Scientist: The target is endoribonuclease YbeY from the Patescibacteria group: MSIRLEINNATKEKIDAKILKTAAKVFGKKMKINKQTVSVAFVDQAKIKKLNQQYRGLNRVTDVLSFADSGQSLGELIICYPQIKRQAKQMRQAIQTELVFIFIHGLLHLVGYDDATDKGRKEMTGLGKKLSNQILITN
The starting antibody Fv is: VH: QVQLVQSGAEVKKPGASVKVSCKASGYTFLRYHMHWVRQAPGQGLEWMGNIQLFFGRTNYAEKFKNRVTMTRDTSISTAYMELSRLRSDDTAVYYCARTLNNRYYDYWGQGTLVTVSS VL: DIVMTQSPLSLPVTPGEPASISCRSSQNVDPNNLINSPEWYLQKPGQSPQLLIYKISDRFSGVPDRFSGSGSGTDFTLKISRVEAEDVGVYYCFQRPLGSQTFGQGTKVEIK

In silico complex, binder last:
Amino acid sequence: MSIRLEINNATKEKIDAKILKTAAKVFGKKMKINKQTVSVAFVDQAKIKKLNQQYRGLNRVTDVLSFADSGQSLGELIICYPQIKRQAKQMRQAIQTELVFIFIHGLLHLVGYDDATDKGRKEMTGLGKKLSNQILITN
Amino acid sequence: QVQLVQSGAEVKKPGASVKVSCKASGYTFLRYHMHWVRQAPGQGLEWMGNIQLFFGRTNYAEKFKNRVTMTRDTSISTAYMELSRLRSDDTAVYYCARTLNNRYYDYWGQGTLVTVSS
Amino acid sequence: DIVMTQSPLSLPVTPGEPASISCRSSQNVDPNNLINSPEWYLQKPGQSPQLLIYKISDRFSGVPDRFSGSGSGTDFTLKISRVEAEDVGVYYCFQRPLGSQTFGQGTKVEIK
């Protein structure tokens, strides 16, 4: 069981696609997802700020926006890599650790998890940490 | 305060088309998907398709894909479903319903009766 | 495609008594898979459908605790511990495998 991952990097940053493919494989197995695609686009801070304003009405940078689909595509994740780097530094974590966590968080939103309630937040955080740890161990 | 208000009942002849509207209010329209579900008299619920409102991407049930078009006008927070080449068995109540991504249907429109008769 | 089969299709009840509705999916459901988890909807006479239960057993906001959902594998149940007159209507189980949206046939609950 696997998710077909398509990555478009619109930044000058080098991004380790191997870890994201591992993450998608672990996630797809856990969620019993097979043969659906996820599109990932890495963008700069200006681009994601504009998208965040249009999509959520918030004029600020965010780490990820999730645009679900309900067909053959599971949806699209827009990720701000500079924001990932900043968050990793603030938490004294490797960039890859934060990238995996934010990617998994985005996937959970695509499949219908929500963190607007306490119950939803606890479920997403717990599952997100569990899957992220599994992914990082398998390298 | 979330509301989905649909256009009024329609009477159509076979071969015609119908376009039903669903006006959303009380929430951020673009964050959601809009689904269309119909119910023939005395029958169950039948999913027709949806539109992802931010990008305007659509997914149609196989039964309807050659006759249905789903669109939206983001400036007035309104979704549309158009069904062409109507037949008498298209007589039904047509509902719009929203989802946040792949979550449940939390709000439904009031329904629009479309009657197809010769 | 997934087929959702409800039983019974008609359920006459006396107010104050329990009611139980079964739904069988043609595909196994993993409890950790939110996408495929069954949902239950109620359509009261003359009204649009409304969500009762999602993720097998989670009550939607504002749904009374007399409604409960359970099940695993292919078999799922909605229970009403004490039916009230306002609970009459048609109950639908529902599943959304990615790309497909499937309702059961419905169970009409009515006062006898």

Colleague: All structures and binding effects here are model predictions, so experiments might show something different.

Scientist: Numbering each chain sequentially, the first candidate is light D30->E + L34->K in CDR-L1. D30 forms a salt bridge with target K32, and L34 rests against target Y113. Is predicted binding better or worse?

Colleague: Worse, most likely. E30 only grazes K32, and K34 finds no stable partner. Losing the charge pair or the hydrophobic contact could each explain it. The starting design remains the template.

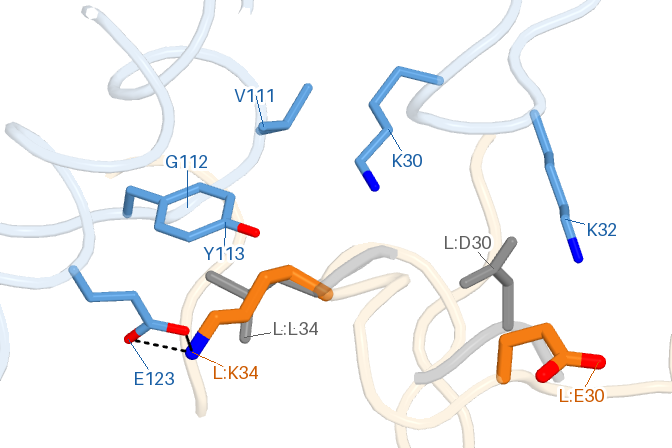
Light D30->E + L34->K near target K32 and Y113, with old side chains gray, new ones orange and target residues blue. In every panel, a dashed line is a polar contact in that particular model; the discussion ignores those that don't recur across predictions.

Scientist: Heavy F54, in CDR-H2, lies against target L51, Q54, Y55 and F67. What does F54->I do to predicted affinity?

Colleague: Leaves it about unchanged, so the template stays. Isoleucine keeps Y55 and F67, which suggests a smaller hydrophobic side chain can suffice.

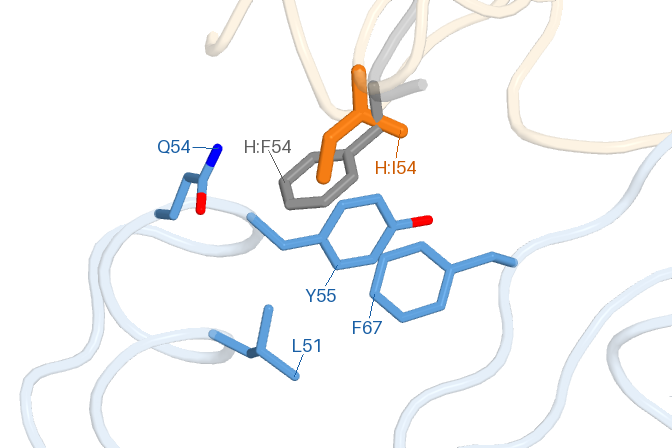
Heavy F54->I beside target L51, Q54, Y55 and F67.

Scientist: Heavy N102 in CDR-H3 hydrogen-bonds to the backbone of target D69 and L110, and light N33 in CDR-L1 to that of target M31. Does heavy N102->D + light N33->D improve modelled recognition?

Colleague: No, it worsens greatly, and neither change is kept. Both positions lose those bonds. Aspartate lacks asparagine's side-chain hydrogen donor, a plausible cause, though the two effects can't be separated.

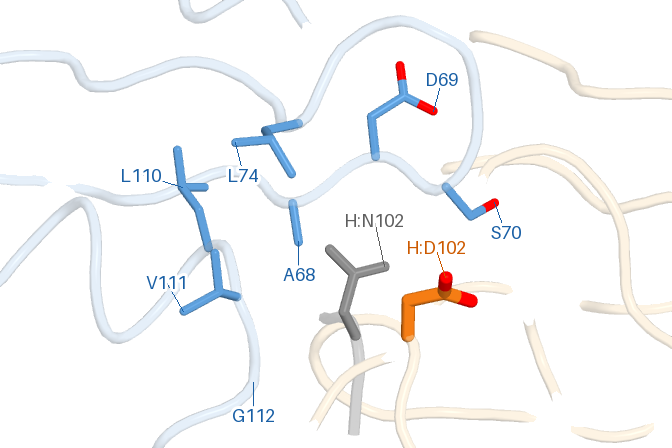
Heavy N102->D near target D69, S70 and L110.

Scientist: Back to heavy F54 and its patch around target Y55 and F67. Is binding expected to get better or worse with F54->W?

Colleague: Most likely neither. Tryptophan touches the same target residues, so the larger ring apparently fits without adding anything. The template keeps phenylalanine.

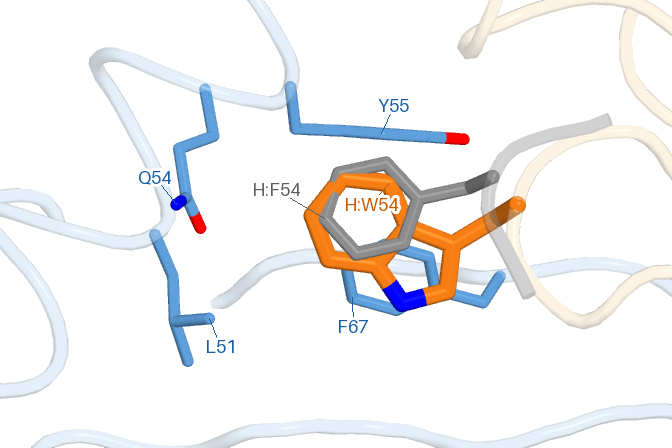
Heavy F54->W beside target L51, Q54, Y55 and F67.

Scientist: Heavy R103 in CDR-H3 contacts target G112 and forms a salt bridge with target D114. Tell me what R103->F does to computed affinity.

Colleague: Lowers it, so arginine stays. The ring touches G112, Y113 and D114 but cannot pair with a charge. The extra packing seems a poor trade for the salt bridge.

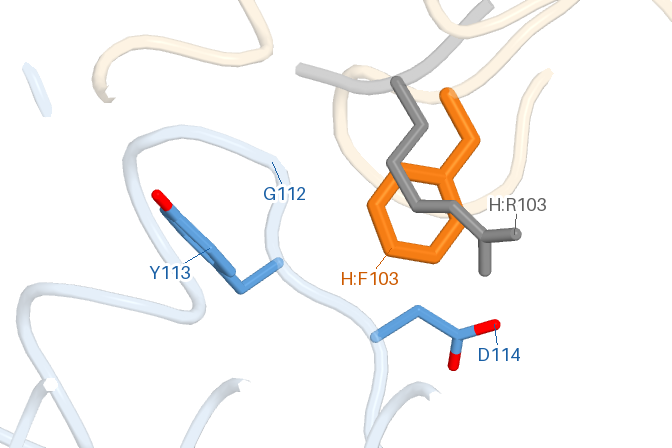
Heavy R103->F beside target G112, Y113 and D114.

Scientist: Light I35, in CDR-L1, sits against target I33 and V111. Does I35->V improve predicted recognition?

Colleague: No, it is essentially unaffected, and the template stands. Valine keeps V111 and loses I33, so that second contact probably contributes little.

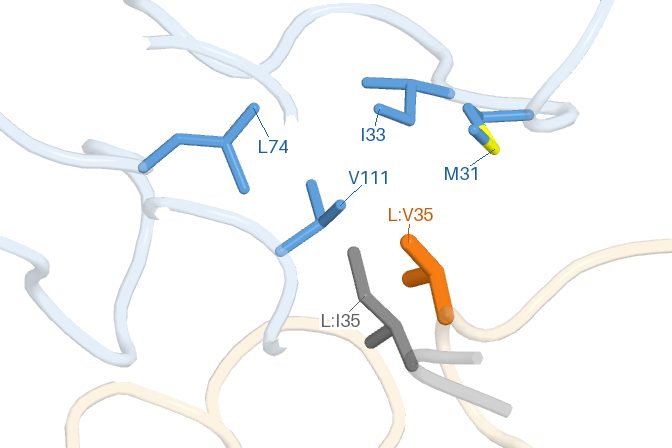
Light I35->V near target I33 and V111.

Scientist: Next is heavy F54->L + N59->Y, both in CDR-H2. F54 covers the target's Y55 and F67 patch, while N59 hydrogen-bonds to target D69. Better or worse in the predictions?

Colleague: Worse, most likely, so both are dropped. L54 keeps the patch except for L51, and Y59 trades the hydrogen bond for packing against target S70 and G71. Since position 54 tolerates isoleucine and tryptophan, I suspect N59->Y, but no candidate isolates it.

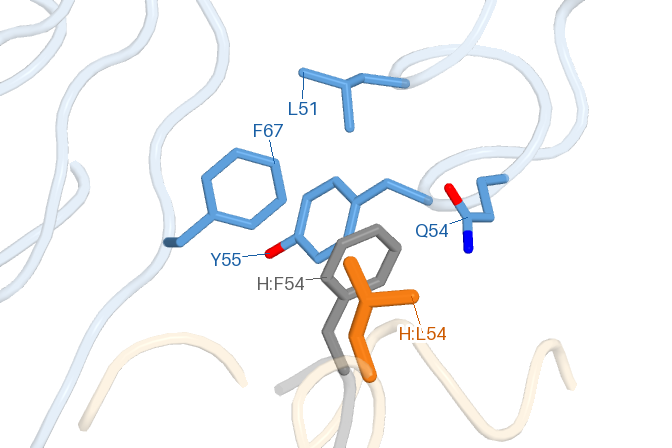
Heavy F54->L beside target L51, Q54, Y55 and F67.

Scientist: What does heavy N102->K + light N33->S do to expected affinity? These are the asparagines bonded to the target backbone, N102 at D69 and L110, and N33 at M31.

Colleague: Lowers it sharply, and both asparagines stay. K102 still bonds to D69 and lies along target L74, L110 and V111, but loses the L110 bond. S33 hardly reaches M31. Both new residues can donate hydrogen bonds, so reach and geometry may matter too.

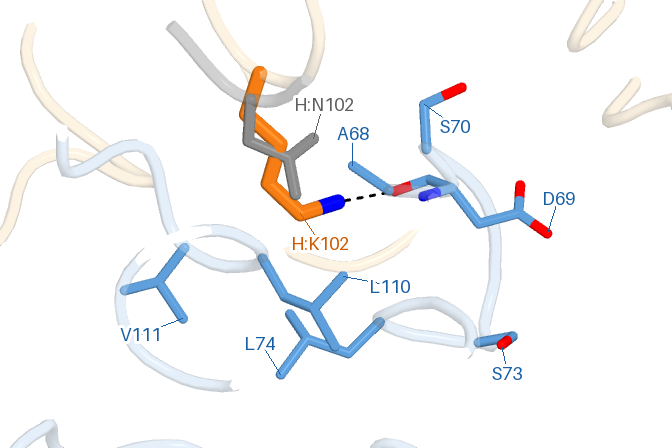
Heavy N102->K near target D69, L74, L110 and V111.

Scientist: Heavy F55, in CDR-H2, leans on target F67. Does F55->W improve modelled recognition?

Colleague: Yes, it improves, and this becomes the template. Tryptophan keeps the F67 contact and adds a hydrogen bond to target E76. Its ring NH, which phenylalanine lacks, may suit a spot where an aromatic residue adjoins an acidic one.

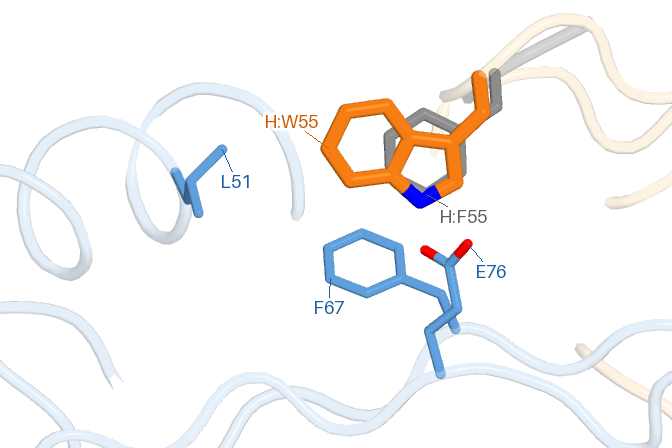
Heavy F55->W beside target F67 and E76.

Scientist: Now light N32->L + L98->E. N32 in CDR-L1 bonds through its backbone to target Y113, and L98 in CDR-L3 touches target Q36. Is predicted binding better or worse?

Colleague: Better, most likely, and both join the template. L32 keeps the backbone bond and packs against target K30 and M31, while E98 only brushes target G71. Light D30 loses some packing with target K32. Leucine's nonpolar contact looks the likelier source of the gain.

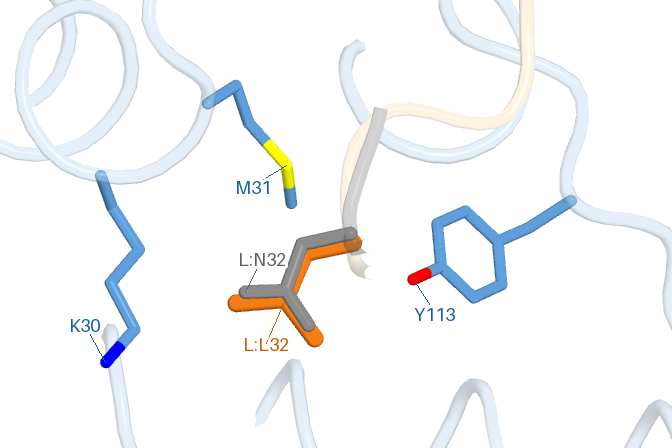
Light N32->L beside target K30, M31 and Y113.

Scientist: With light E98 just skimming target G71, what does reverting it, E98->L, do to computed affinity?

Colleague: Leaves it about the same, although leucine regains target Q36. That points to N32->L as the useful half of the pair. The template retains E98.

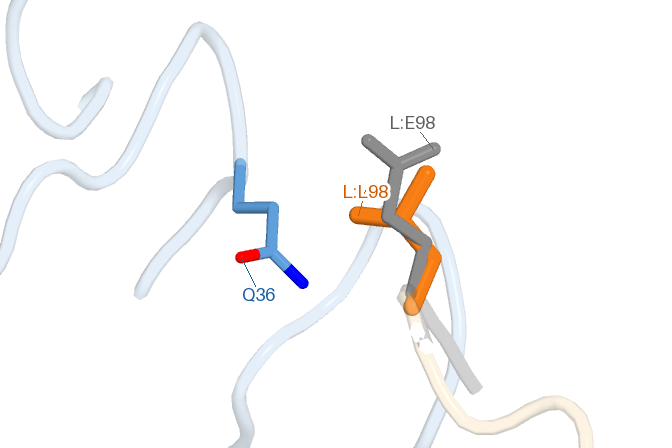
Light E98->L beside target Q36.

Scientist: In CDR-H1, heavy T28 scarcely touches target Y55 and R56, while heavy H33 packs against target A68 and bonds to its backbone. Does T28->I + H33->N improve predicted recognition?

Colleague: Yes, it improves, and both carry forward. I28 packs against R56, and N33 keeps the A68 bond with less bulk. Nearby, heavy Q52 gains bonds to the target backbone at F67 and A68, and heavy N102 to target S70, while heavy N50 and N101 each lose one. The added packing or the rearranged bonds could be responsible, so neither change gets sole credit.

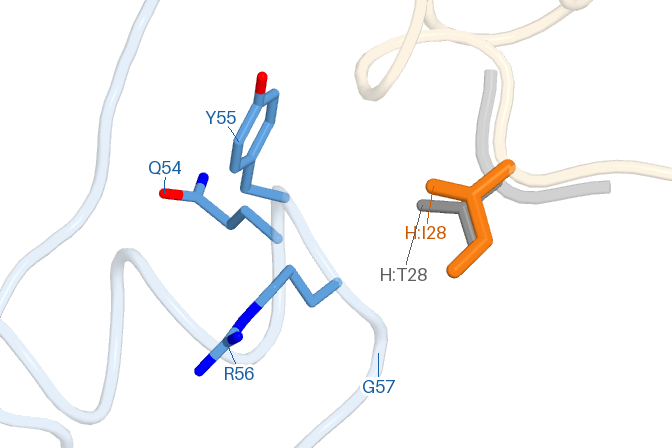
Heavy T28->I near target Y55 and R56.

Scientist: Light N33 rests on target M31 and bonds to its backbone. Is binding expected to get better or worse with light N33->L alone?

Colleague: Much worse, most likely, so it is discarded. Leucine makes no lasting contact. Light D30 also loses its salt bridge to target K32, and light L32 its hold on target K30 and Y113. The asparagine seems to anchor the loop, which could also help explain the paired candidates carrying aspartate or serine here.

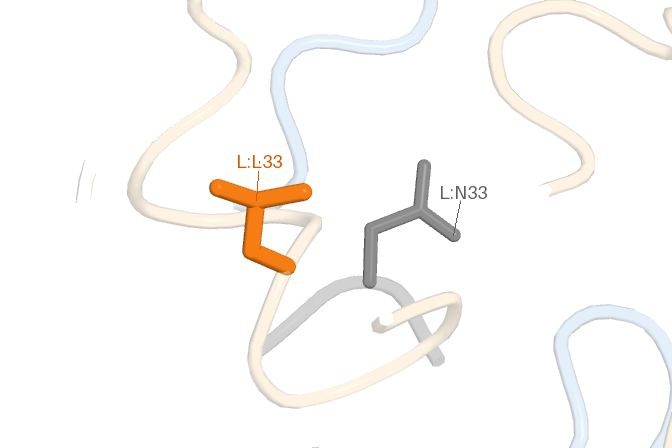
Light N33->L, with the earlier binder overlaid on the new pose and no target residue near enough to draw.

Scientist: In the current template, light E98 makes only glancing contact with target N34 and Q36. What does E98->L do to predicted affinity here?

Colleague: Leaves it about unchanged, and E98 stays. Leucine grazes the same residues, so this position appears peripheral.

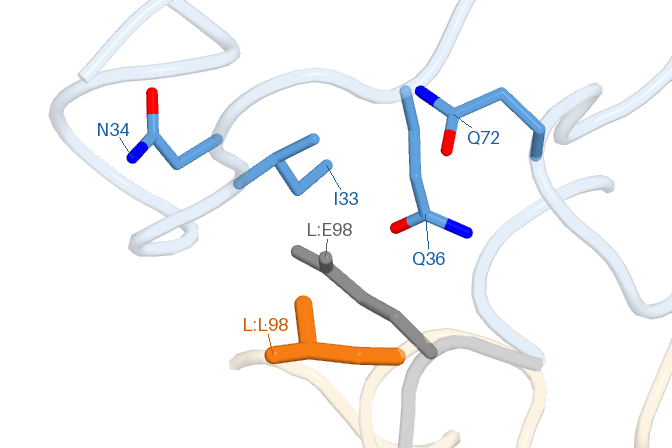
Light E98->L near target N34 and Q36.

Scientist: Which design is best overall?

Colleague: The template with heavy T28->I + H33->N + F55->W and light N32->L + L98->E. It is predicted to bind far better than the start, with a confidently modelled interface. In that model, target E76 pairs with heavy Q52 and R57 rather than W55, so the reason for tryptophan's benefit remains uncertain.

The sequence is: VH: QVQLVQSGAEVKKPGASVKVSCKASGYIFLRYNMHWVRQAPGQGLEWMGNIQLFWGRTNYAEKFKNRVTMTRDTSISTAYMELSRLRSDDTAVYYCARTLNNRYYDYWGQGTLVTVSS VL: DIVMTQSPLSLPVTPGEPASISCRSSQNVDPLNLINSPEWYLQKPGQSPQLLIYKISDRFSGVPDRFSGSGSGTDFTLKISRVEAEDVGVYYCFQRPEGSQTFGQGTKVEIK

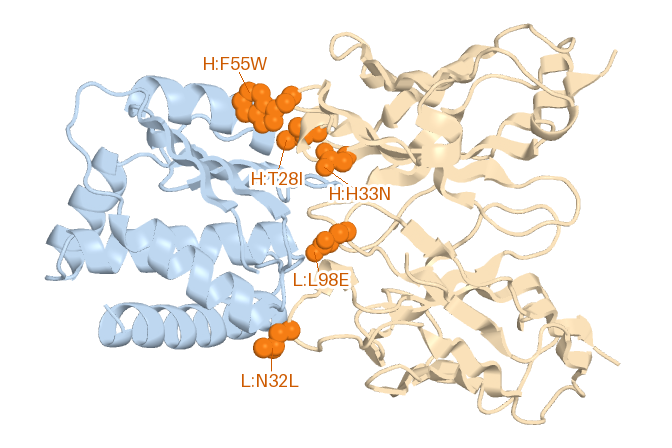
The whole final complex, with the target pale blue, the binder pale orange and side chains that differ from the start as orange spheres.

Scientist: So what does this target want from a binder?

Colleague: The predictions favor asparagine at light 33, bonded to the target's M31 backbone, and arginine at heavy 103, facing target D114. They also support keeping heavy N102 and N59 and light D30 and L34, though those are changed only in pairs. Salt bridges from light K55 and D58 to target E123 and K119 persist but are untested.

Around these, the predictions favor leucine at light 32 against target K30 and M31, tryptophan at heavy 55 against target F67, and heavy I28 together with heavy N33. Heavy 54 and light 35 accept more than one hydrophobic side chain, and light 98 takes leucine or glutamate. The changes to avoid are those that give up a backbone hydrogen bond or a salt bridge, even when they offer more packing.